# Reading a minibinder interface, mutation by mutation

Target, a SAM-dependent chlorinase/fluorinase from Chromatiaceae: MNPTGIERIALVTDFGAGIYVGQVRARLSALVPGLCVIDLVHDLPPFRPDLAAYLLPGLARDMPSGTLFLCVVDPGVGGNRAGLVLEADGDWFLGPDNGLLSRVAHRAGRARLRRIGWQPQRLSASFHGRDWFAPAAARLCLGQSLDLAELASDALVGSDWADALAAVLYADRFGNLMCGLTAADCAEQGRLGAAGRLIAHARTFGEVPPGEPFWYENALGLVEIAVNQGRADRELGLAPGDPVVPPRQGVPGGHPG

Starting minibinder, 63 residues: SPFKILKQIKYPIQGDEDPADFAADGIKAFLPPARSRFPGKQFRHASSLDGEVLTLTVWMKED

The predicted pose of the binder on its target:
């Protein structure tokens, strides 16, 4: 019996549309026939594990139990960075030691972080996602050895990163901009500073004149900027990595008075 | 080498926003991305309030 209880893999990558997702899925299918594999997200900003790290906790929040998140945003592929397995509050994460897993590890009530010692006999320098991490994820699902070594949380790349990142993390298909700010920590009367604008909170698009930007809590629990009947990214000229000034903080779970 | 403006943004501060807190948060948001884009460079920053307009400026030294 596999003690992990892993029932599915959720893929989290910056690969975009193209052959690489298919190659990873084909590798997993060959190694674990019948394994449930979910394409959770593939359009993360390329080469930005520092941004993706702040999306990952929200992406994982509502996934079913028994999920292994196979996370590949890996600008340092072929270098000497480690591969990691992280257990965090009953979820499993596998990916490079480049900060990508750091915010999940930081926010977990219970975390167990381990370095992967196992490598395949043929390991290309150019595609660890297909050639190392996918096979490692399959081995974890099958209860096979990965030669795991315990790793202290303070040795993790990104262990010293801030709790929040006051920047755009991701632009969705509609031009809405997710920021690395937990919306519940922000006062609804607080204004978000972006692109020389002070942007007010609104609960619904109906509260906002057409063409006016506003911020709200999105499905991931993050501050998100939208424009009623418009595209926030184009109208504000903002992209992933661009800084914002957070709304002032509110009293958690209460009214400040 | 002189310092060149890397980023300058003006915000019309009004309502109940505290200009000092807003400026501190803005600078805290600007500097880490600038340091990541230009490793090893020297930076300076300032905020100024003229009436209700807060200006945030980050400079980078050219080599």
């Amino acid at each position: 019996m596999n003690p992990t209880g892993i029932e599915r893999i959720a893929l989290v990558t910056d690969f975009g549309a193209g052959i690489y997702v298919g190659q990873v899925r084909a590798r997993l299918s060959a190694l674990v026939p019948g394994l449930c594999v979910i394409d959770l997200v593939h359009d993360l900003p390329p080469f930005r594990p520092d941004l993706a790290a702040y999306l990952l906790p929200g992406l994982a929040r509502d996934m079913p139990s028994g999920t292994l998140f196979l996370c590949v945003v890996d600008p340092g592929v072929g270098g000497n960075r480690a591969g990691l397995v992280l257990e965090a509050d009953g979820d499993w994460f596998l990916g490079p030691d480049n900060g990508l897993l750091s915010r999940v590890a930081h926010r977990a009530g219970r975390a167990r972080l381990r370095r992967i010692g196992w490598q395949p006999q043929r390991l290309s320098a150019s595609f660890h996602g297909r050639d190392w991490f996918a096979p490692a994820a399959a081995r974890l699902c099958l209860g096979q050895s990965l030669d795991l070594a315990e790793l202290a949380s303070d040795a993790l790349v990104g262990s010293d990163w801030a709790d929040a990142l006051a920047a755009v993390l991701y632009a969705d298909r509609f031009g809405n901009l997710m920021c690395g700010l937990t919306a519940a920590d922000c006062a609804e009367q607080g204004r978000l500073g972006a692109a020389g604008r002070l942007i007010a909170h609104a609960r619904t698009f109906g509260e906002v004149p057409p063409g006016e930007p506003f911020w709200y809590e999105n499905a991931l629990g993050l501050v998100e900027i939208a424009v009623n009947q418009g595209r926030a990214d184009r109208e504000l000229g903002l992209a992933p990595g661009d800084p914002v000034v957070p709304p002032r903080q509110g009293v958690p779970g209460g009214h400040p008075g | 080498s002189p310092f060149k403006i890397l980023k300058q943004i003006k915000y019309p501060i009004q309502g109940d926003e505290d200009p000092a807190d807003f400026a501190a948060d803005g600078i805290k948001a600007f500097l880490p991305p600038a340091r990541s884009r230009f490793p090893g460079k020297q930076f300076r920053h300032a905020s100024s309030l003229d009436g209700e307009v807060l200006t945030l400026t980050v400079w980078m030294k050219e080599d």

The site consists mostly of loops and strands, where small or hydrophobic target residues such as Gly193, Leu198, Pro243 and Val245 lie among charged ones such as Arg191 and Arg248. The binder faces it with its first strand, its first helix and the loop between them.

Nothing here is measured in a lab: both structures and outcomes are computed. Each step is compared with the parent sequence, meaning the best design so far.

## Step 1: F22Q/D25I/F30V

In the binder's helix, Phe22 rests against target Gly193, Leu198 and Val245, Asp25 against target Pro246, and Phe30 against target Pro243. The F22Q/D25I/F30V variant shows poorer predicted binding and is dropped. It has no reliable modelled pose. Losing two aromatic rings plausibly costs hydrophobic packing, though no single mutation can be blamed.

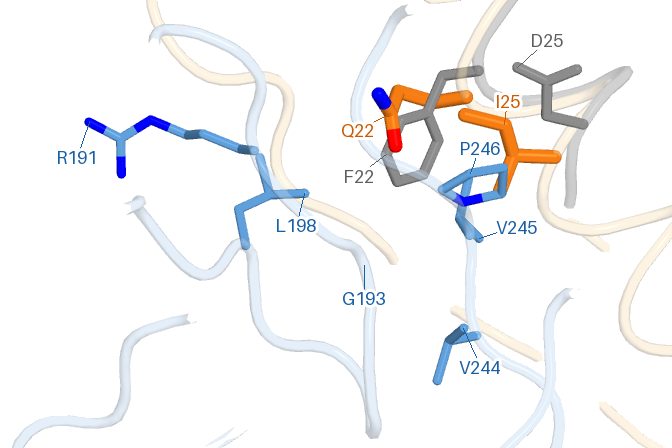
F22Q and D25I on the parent's pose near target Gly193, Leu198, Val245 and Pro246, with old side chains gray, new ones orange and target residues blue. Only one of the repeated predictions is pictured each time, with dashes for its possible hydrogen bonds; only those that persist from model to model count as bonds in the text.

## Step 2: P33I

Binder Pro33, in the helix, only grazes target Gly241. P33I is predicted to enhance affinity and is carried forward. Ile33 settles against target Pro243. A branched hydrophobic side chain probably suits that ring, and removing proline may also steady the helix.

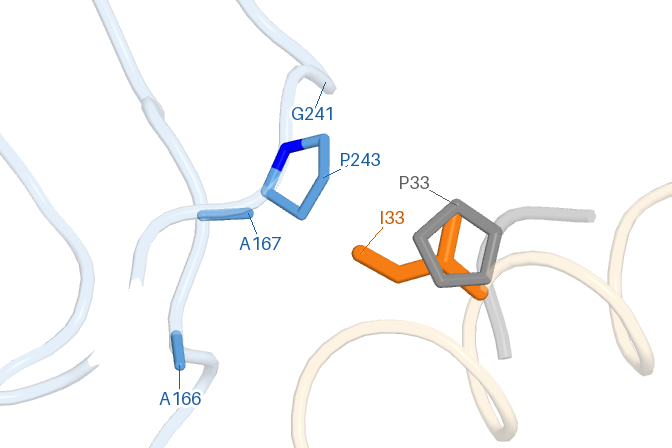
P33I beside target Ala166, Ala167, Gly241 and Pro243.

## Step 3: F30M

Binder Phe30 also lies against target Pro243. Compared with the parent sequence, F30M ranks higher for predicted binding and is kept. Met30 retains that contact, and binder Ile33 now also meets target Gly241. Flexible methionine may let the helix seat better than a rigid ring does.

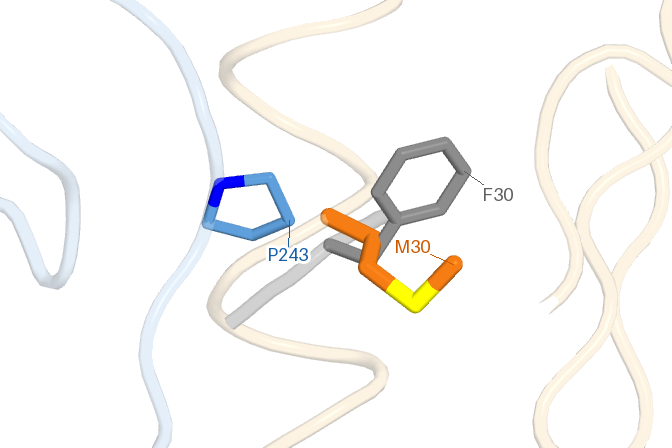
F30M beside target Pro243.

## Step 4: P32N

Pro32, in the binder's helix, has no consistent target contact. P32N is worth a look, because it improves modelled binding, and it joins the parent sequence. Asn32 reaches target Ala162, while binder Ile33 leaves target Gly241. The gain could reflect the new contact or a more regular helix without proline.

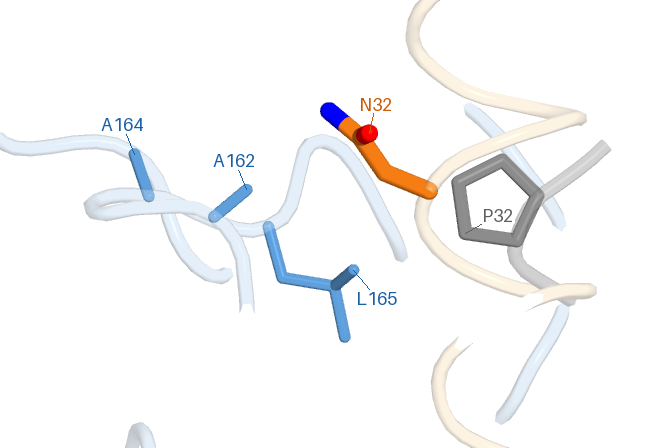
P32N near target Ala162, Ala164 and Leu165.

## Step 5: Q14P

Binder Gln14, in the loop, makes a backbone hydrogen bond to target Arg191. My read on Q14P is probably no real difference in predicted affinity, so the parent sequence stays. Pro14 skims target Leu198, binder Pro12 packs against that leucine, and binder Glu17 trades its salt bridge with target Arg191 for contact with target Arg248. New packing seems to offset the lost polar bonds.

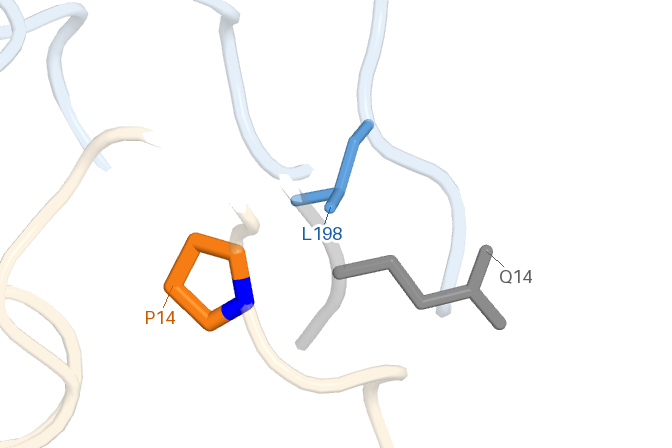
Q14P beside target Leu198.

## Step 6: Y11H/D16T/N32Y

Tyr11, on the binder's strand, lies across target Gly193, Ala194, Gly196, Arg197 and Val245. Binder Asp16 brushes target Arg191 and the loop around Val251, and binder Asn32 meets target Ala162. Y11H/D16T/N32Y shows far poorer predicted binding and is discarded. The variant cannot be placed with confidence. Smaller histidine may fail to cover tyrosine's broad patch, but the other mutations could contribute.

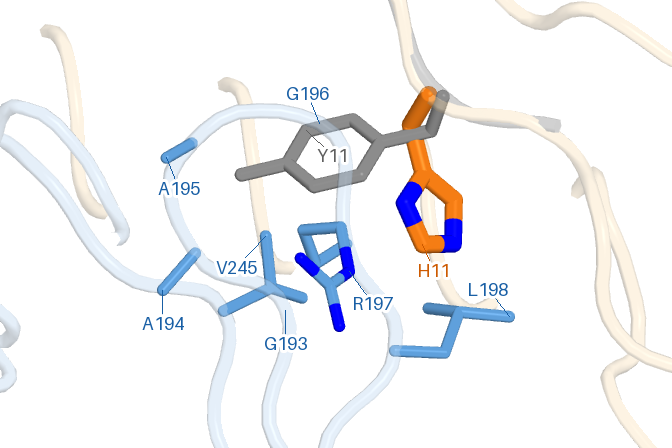
Y11H on the parent's pose, near target Gly193 through Leu198 and Val245.

## Step 7: R37Y

Arg37, in the binder's helix, sits against target Arg48 despite their like charges. R37Y is predicted to lower affinity and is not kept. Tyr37 still contacts that arginine, but binder Ile33 loses target Pro243. That lost packing may outweigh any relief of repulsion.

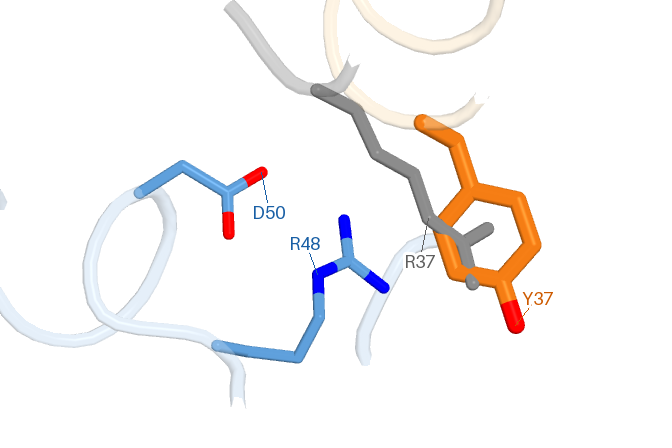
R37Y near target Arg48 and Asp50.

## Step 8: Y11T/D25E/G26W

Binder Tyr11 covers the target's Gly193 patch. In the helix, Asp25 now forms a salt bridge with target Arg248, and Gly26 just reaches target Val245. Against the parent sequence, Y11T/D25E/G26W ranks lower for computed binding and is dropped.

Thr11 merely grazes target Gly196, and Glu25 meets target Val245 instead of making the bridge. Trp26 covers target Gly193, Ala194 and Pro243 through Val245, while contacts elsewhere rearrange. Tryptophan may partly replace the missing tyrosine ring.

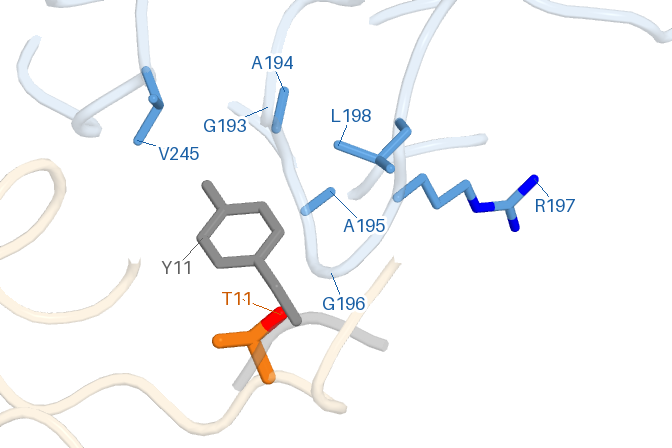
Y11T near target Gly193 through Leu198 and Val245.

## Step 9: I9E/Y11R/D21H

On the binder's strand, Ile9 touches target Pro243 and Tyr11 fills its patch, while helix residue Asp21 leans on target Arg248. I9E/Y11R/D21H deserves a look, because it greatly impairs predicted binding. It yields no dependable pose and is discarded. Placing charges against largely nonpolar surfaces is a plausible cause, though the three effects cannot be separated.

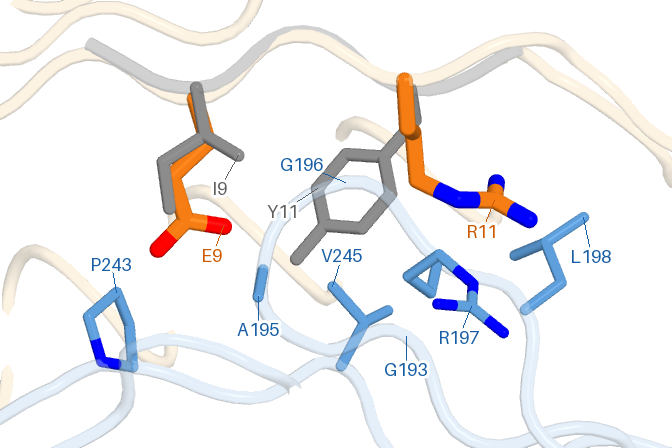
Y11R and I9E on the parent's pose, near target Gly193, Arg197, Pro243 and Val245.

## Step 10: I13L/F22I/D25A

Binder loop residue Ile13 skims target Leu198. Binder Phe22 covers target Gly193, Leu198 and Val245, and binder Asp25 pairs with target Arg248. I read I13L/F22I/D25A as probably a large loss in predicted affinity, and the parent sequence stands. No trustworthy pose emerges. As in step 1, removing both ring and carboxylate may unseat the helix.

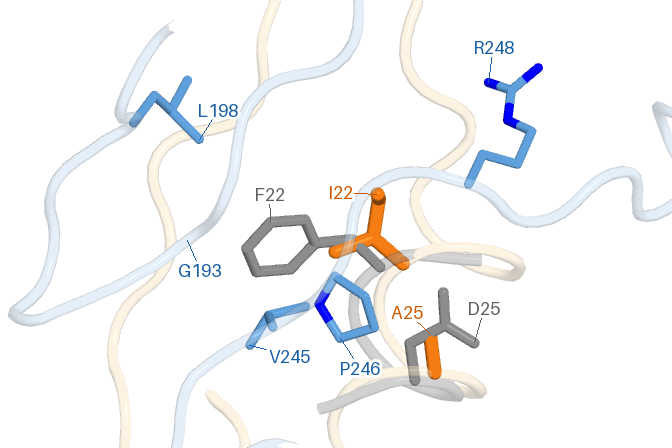
F22I and D25A near target Gly193, Leu198, Val245 and Arg248.

## Step 11: K10R/Q14P/G15D

Binder strand residue Lys10 grazes target Gly196. In the binder's loop, Gln14 has its backbone hydrogen bond to target Arg191, which Gly15 lightly touches. K10R/Q14P/G15D shows better predicted binding and becomes the parent sequence.

Arg10 still only grazes the target, Pro14 skims target Leu198, and Asp15 has no steady partner. Binder Pro12 gains target Leu198, while binder Glu17 loses its bridge to target Arg191. Q14P alone is neutral, so the other mutations or the combination probably matter, but the contacts do not explain how.

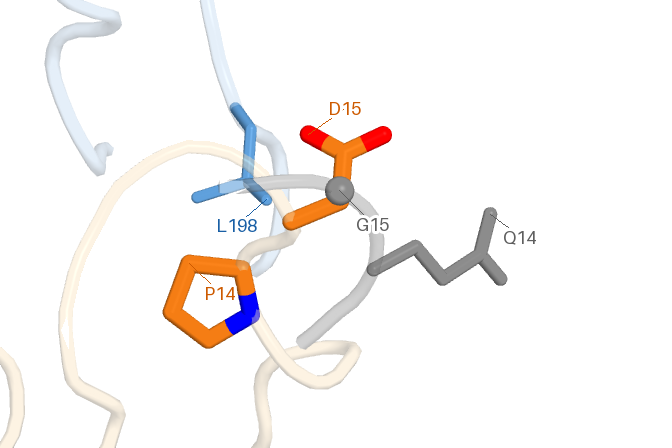
Q14P and G15D near target Leu198, with the old binder laid onto the new pose.

## Step 12: R10V

Binder Arg10 has only glancing contact with target Gly196. R10V is predicted to preserve affinity and is not adopted. Val10 touches that glycine just as lightly, suggesting that this side chain contributes little to the interface.

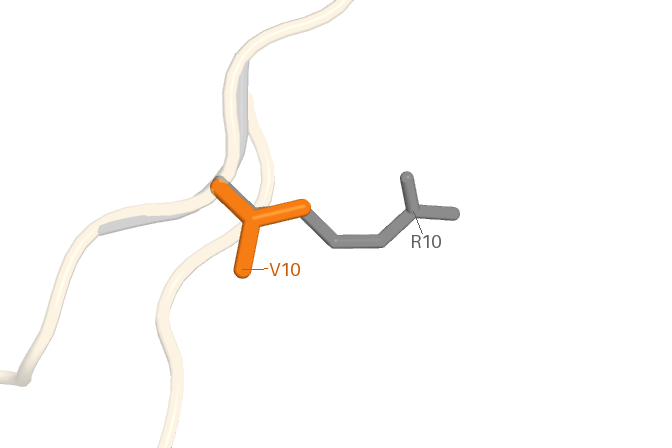
R10V, with no target residue near enough to draw.

## Step 13: D21Y

Binder Asp21 now both rests against target Arg248 and forms a salt bridge with it. D21Y ranks about level with the parent sequence for predicted binding, so aspartate stays. Tyr21 hardly reaches the arginine, but binder Glu17 regains its bridge to target Arg191, and binder Pro14 replaces Pro12 against target Leu198. One salt bridge may compensate for the other.

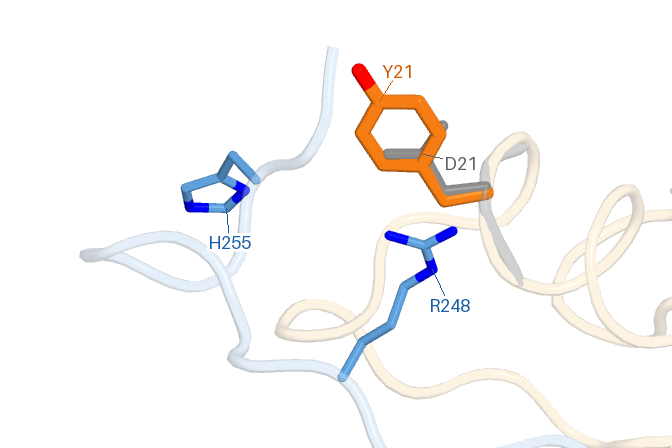
D21Y near target Arg248 and His255.

## Step 14: E17I/N32D/S36A

Binder loop residue Glu17 lies against target Arg248, while helix residues Asn32 and Ser36 meet target Ala162 and Trp161, respectively. E17I/N32D/S36A merits a look, because it improves predicted binding, and all three mutations are kept.

Ile17 nestles against target Arg191 and Leu198, and Asp32 and Ala36 keep the existing partners. Binder Asp16 gains a backbone-to-backbone hydrogen bond with target Val251, binder Pro14 replaces Pro12 on target Leu198, and binder Asp21 loses its salt bridge. Better hydrophobic seating of the loop is a plausible reason, although no mutation is isolated.

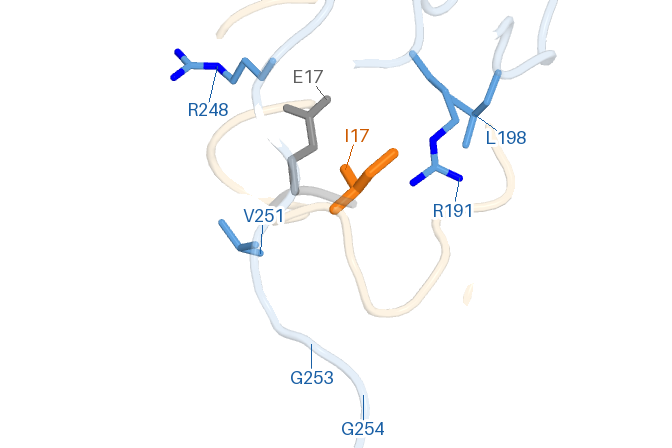
E17I near target Arg191, Leu198, Arg248 and Val251.

## Step 15: I9W/D16Y/M30Y

Binder Ile9 and Met30 both touch target Pro243, while binder Asp16 forms a salt bridge with target Arg191 and a backbone bond with target Val251. My read on I9W/D16Y/M30Y is probably a loss in predicted affinity, so it is dropped.

Trp9 and Tyr30 still meet the proline. Tyr16 keeps the backbone bond but exchanges the bridge for contact with target Gly254, His255 and Pro256. Binder Tyr11 gains a hydrogen bond to the backbone of target Gly193, and binder Asp21 regains its bridge, but binder Phe22 loses that glycine. The lost charge or crowding by larger rings may be responsible.

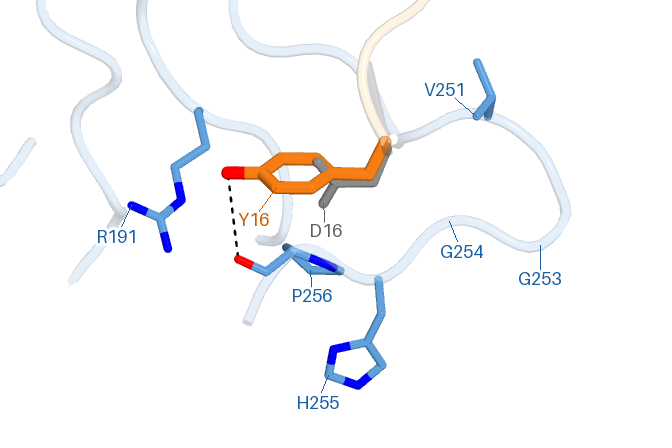
D16Y near target Arg191, Val251, Gly254, His255 and Pro256.

## The overall best design and what the target favors

The best design comes from step 14: SPFKILKQIRYPIPDDIDPADFAADGIKAMLDIARARFPGKQFRHASSLDGEVLTLTVWMKED

It carries K10R/Q14P/G15D/E17I/F30M/P32D/P33I/S36A and ranks far above the start for predicted binding, with a confidently modelled interface.

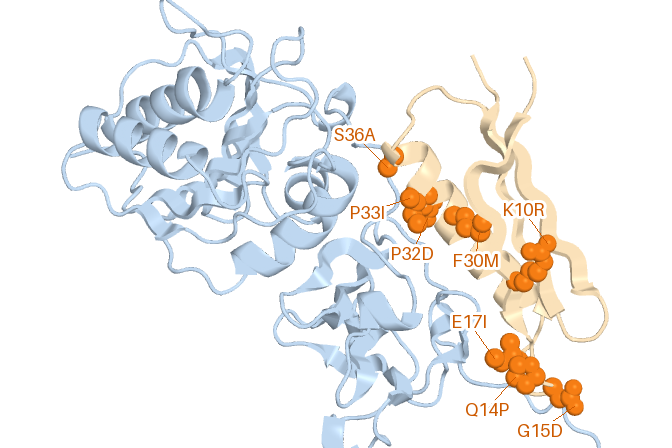
The final complex, with the target pale blue, the binder pale orange and side chains that differ from the start as orange spheres.

The predictions favor keeping aromatic Tyr11 and Phe22 on the binder, over the target surface around Gly193 and Val245. Every variant replacing either fares worse, though always alongside other mutations. Around target Pro243, they favor nonaromatic hydrophobic side chains: binder Ile9, Met30 and Ile33. Nearby, the small binder residues Asp32 and Ala36 sit against target Ala162 and Trp161.

In the favored binder loop, nonpolar Pro14 and Ile17 cover target Leu198. Complementary charges accompany this packing, with binder Lys7, Asp16 and Asp25 pairing with target Asp242, Arg191 and Arg248, respectively. Binder positions 10 and 21 tolerate the single mutations tried.

For the binder, the predictions argue against proline at helix positions 32 and 33, against combinations that add charges at 9 and 11 or bulky rings at 9, 16 and 30, and against swapping Arg37 for tyrosine merely because it faces a like charge.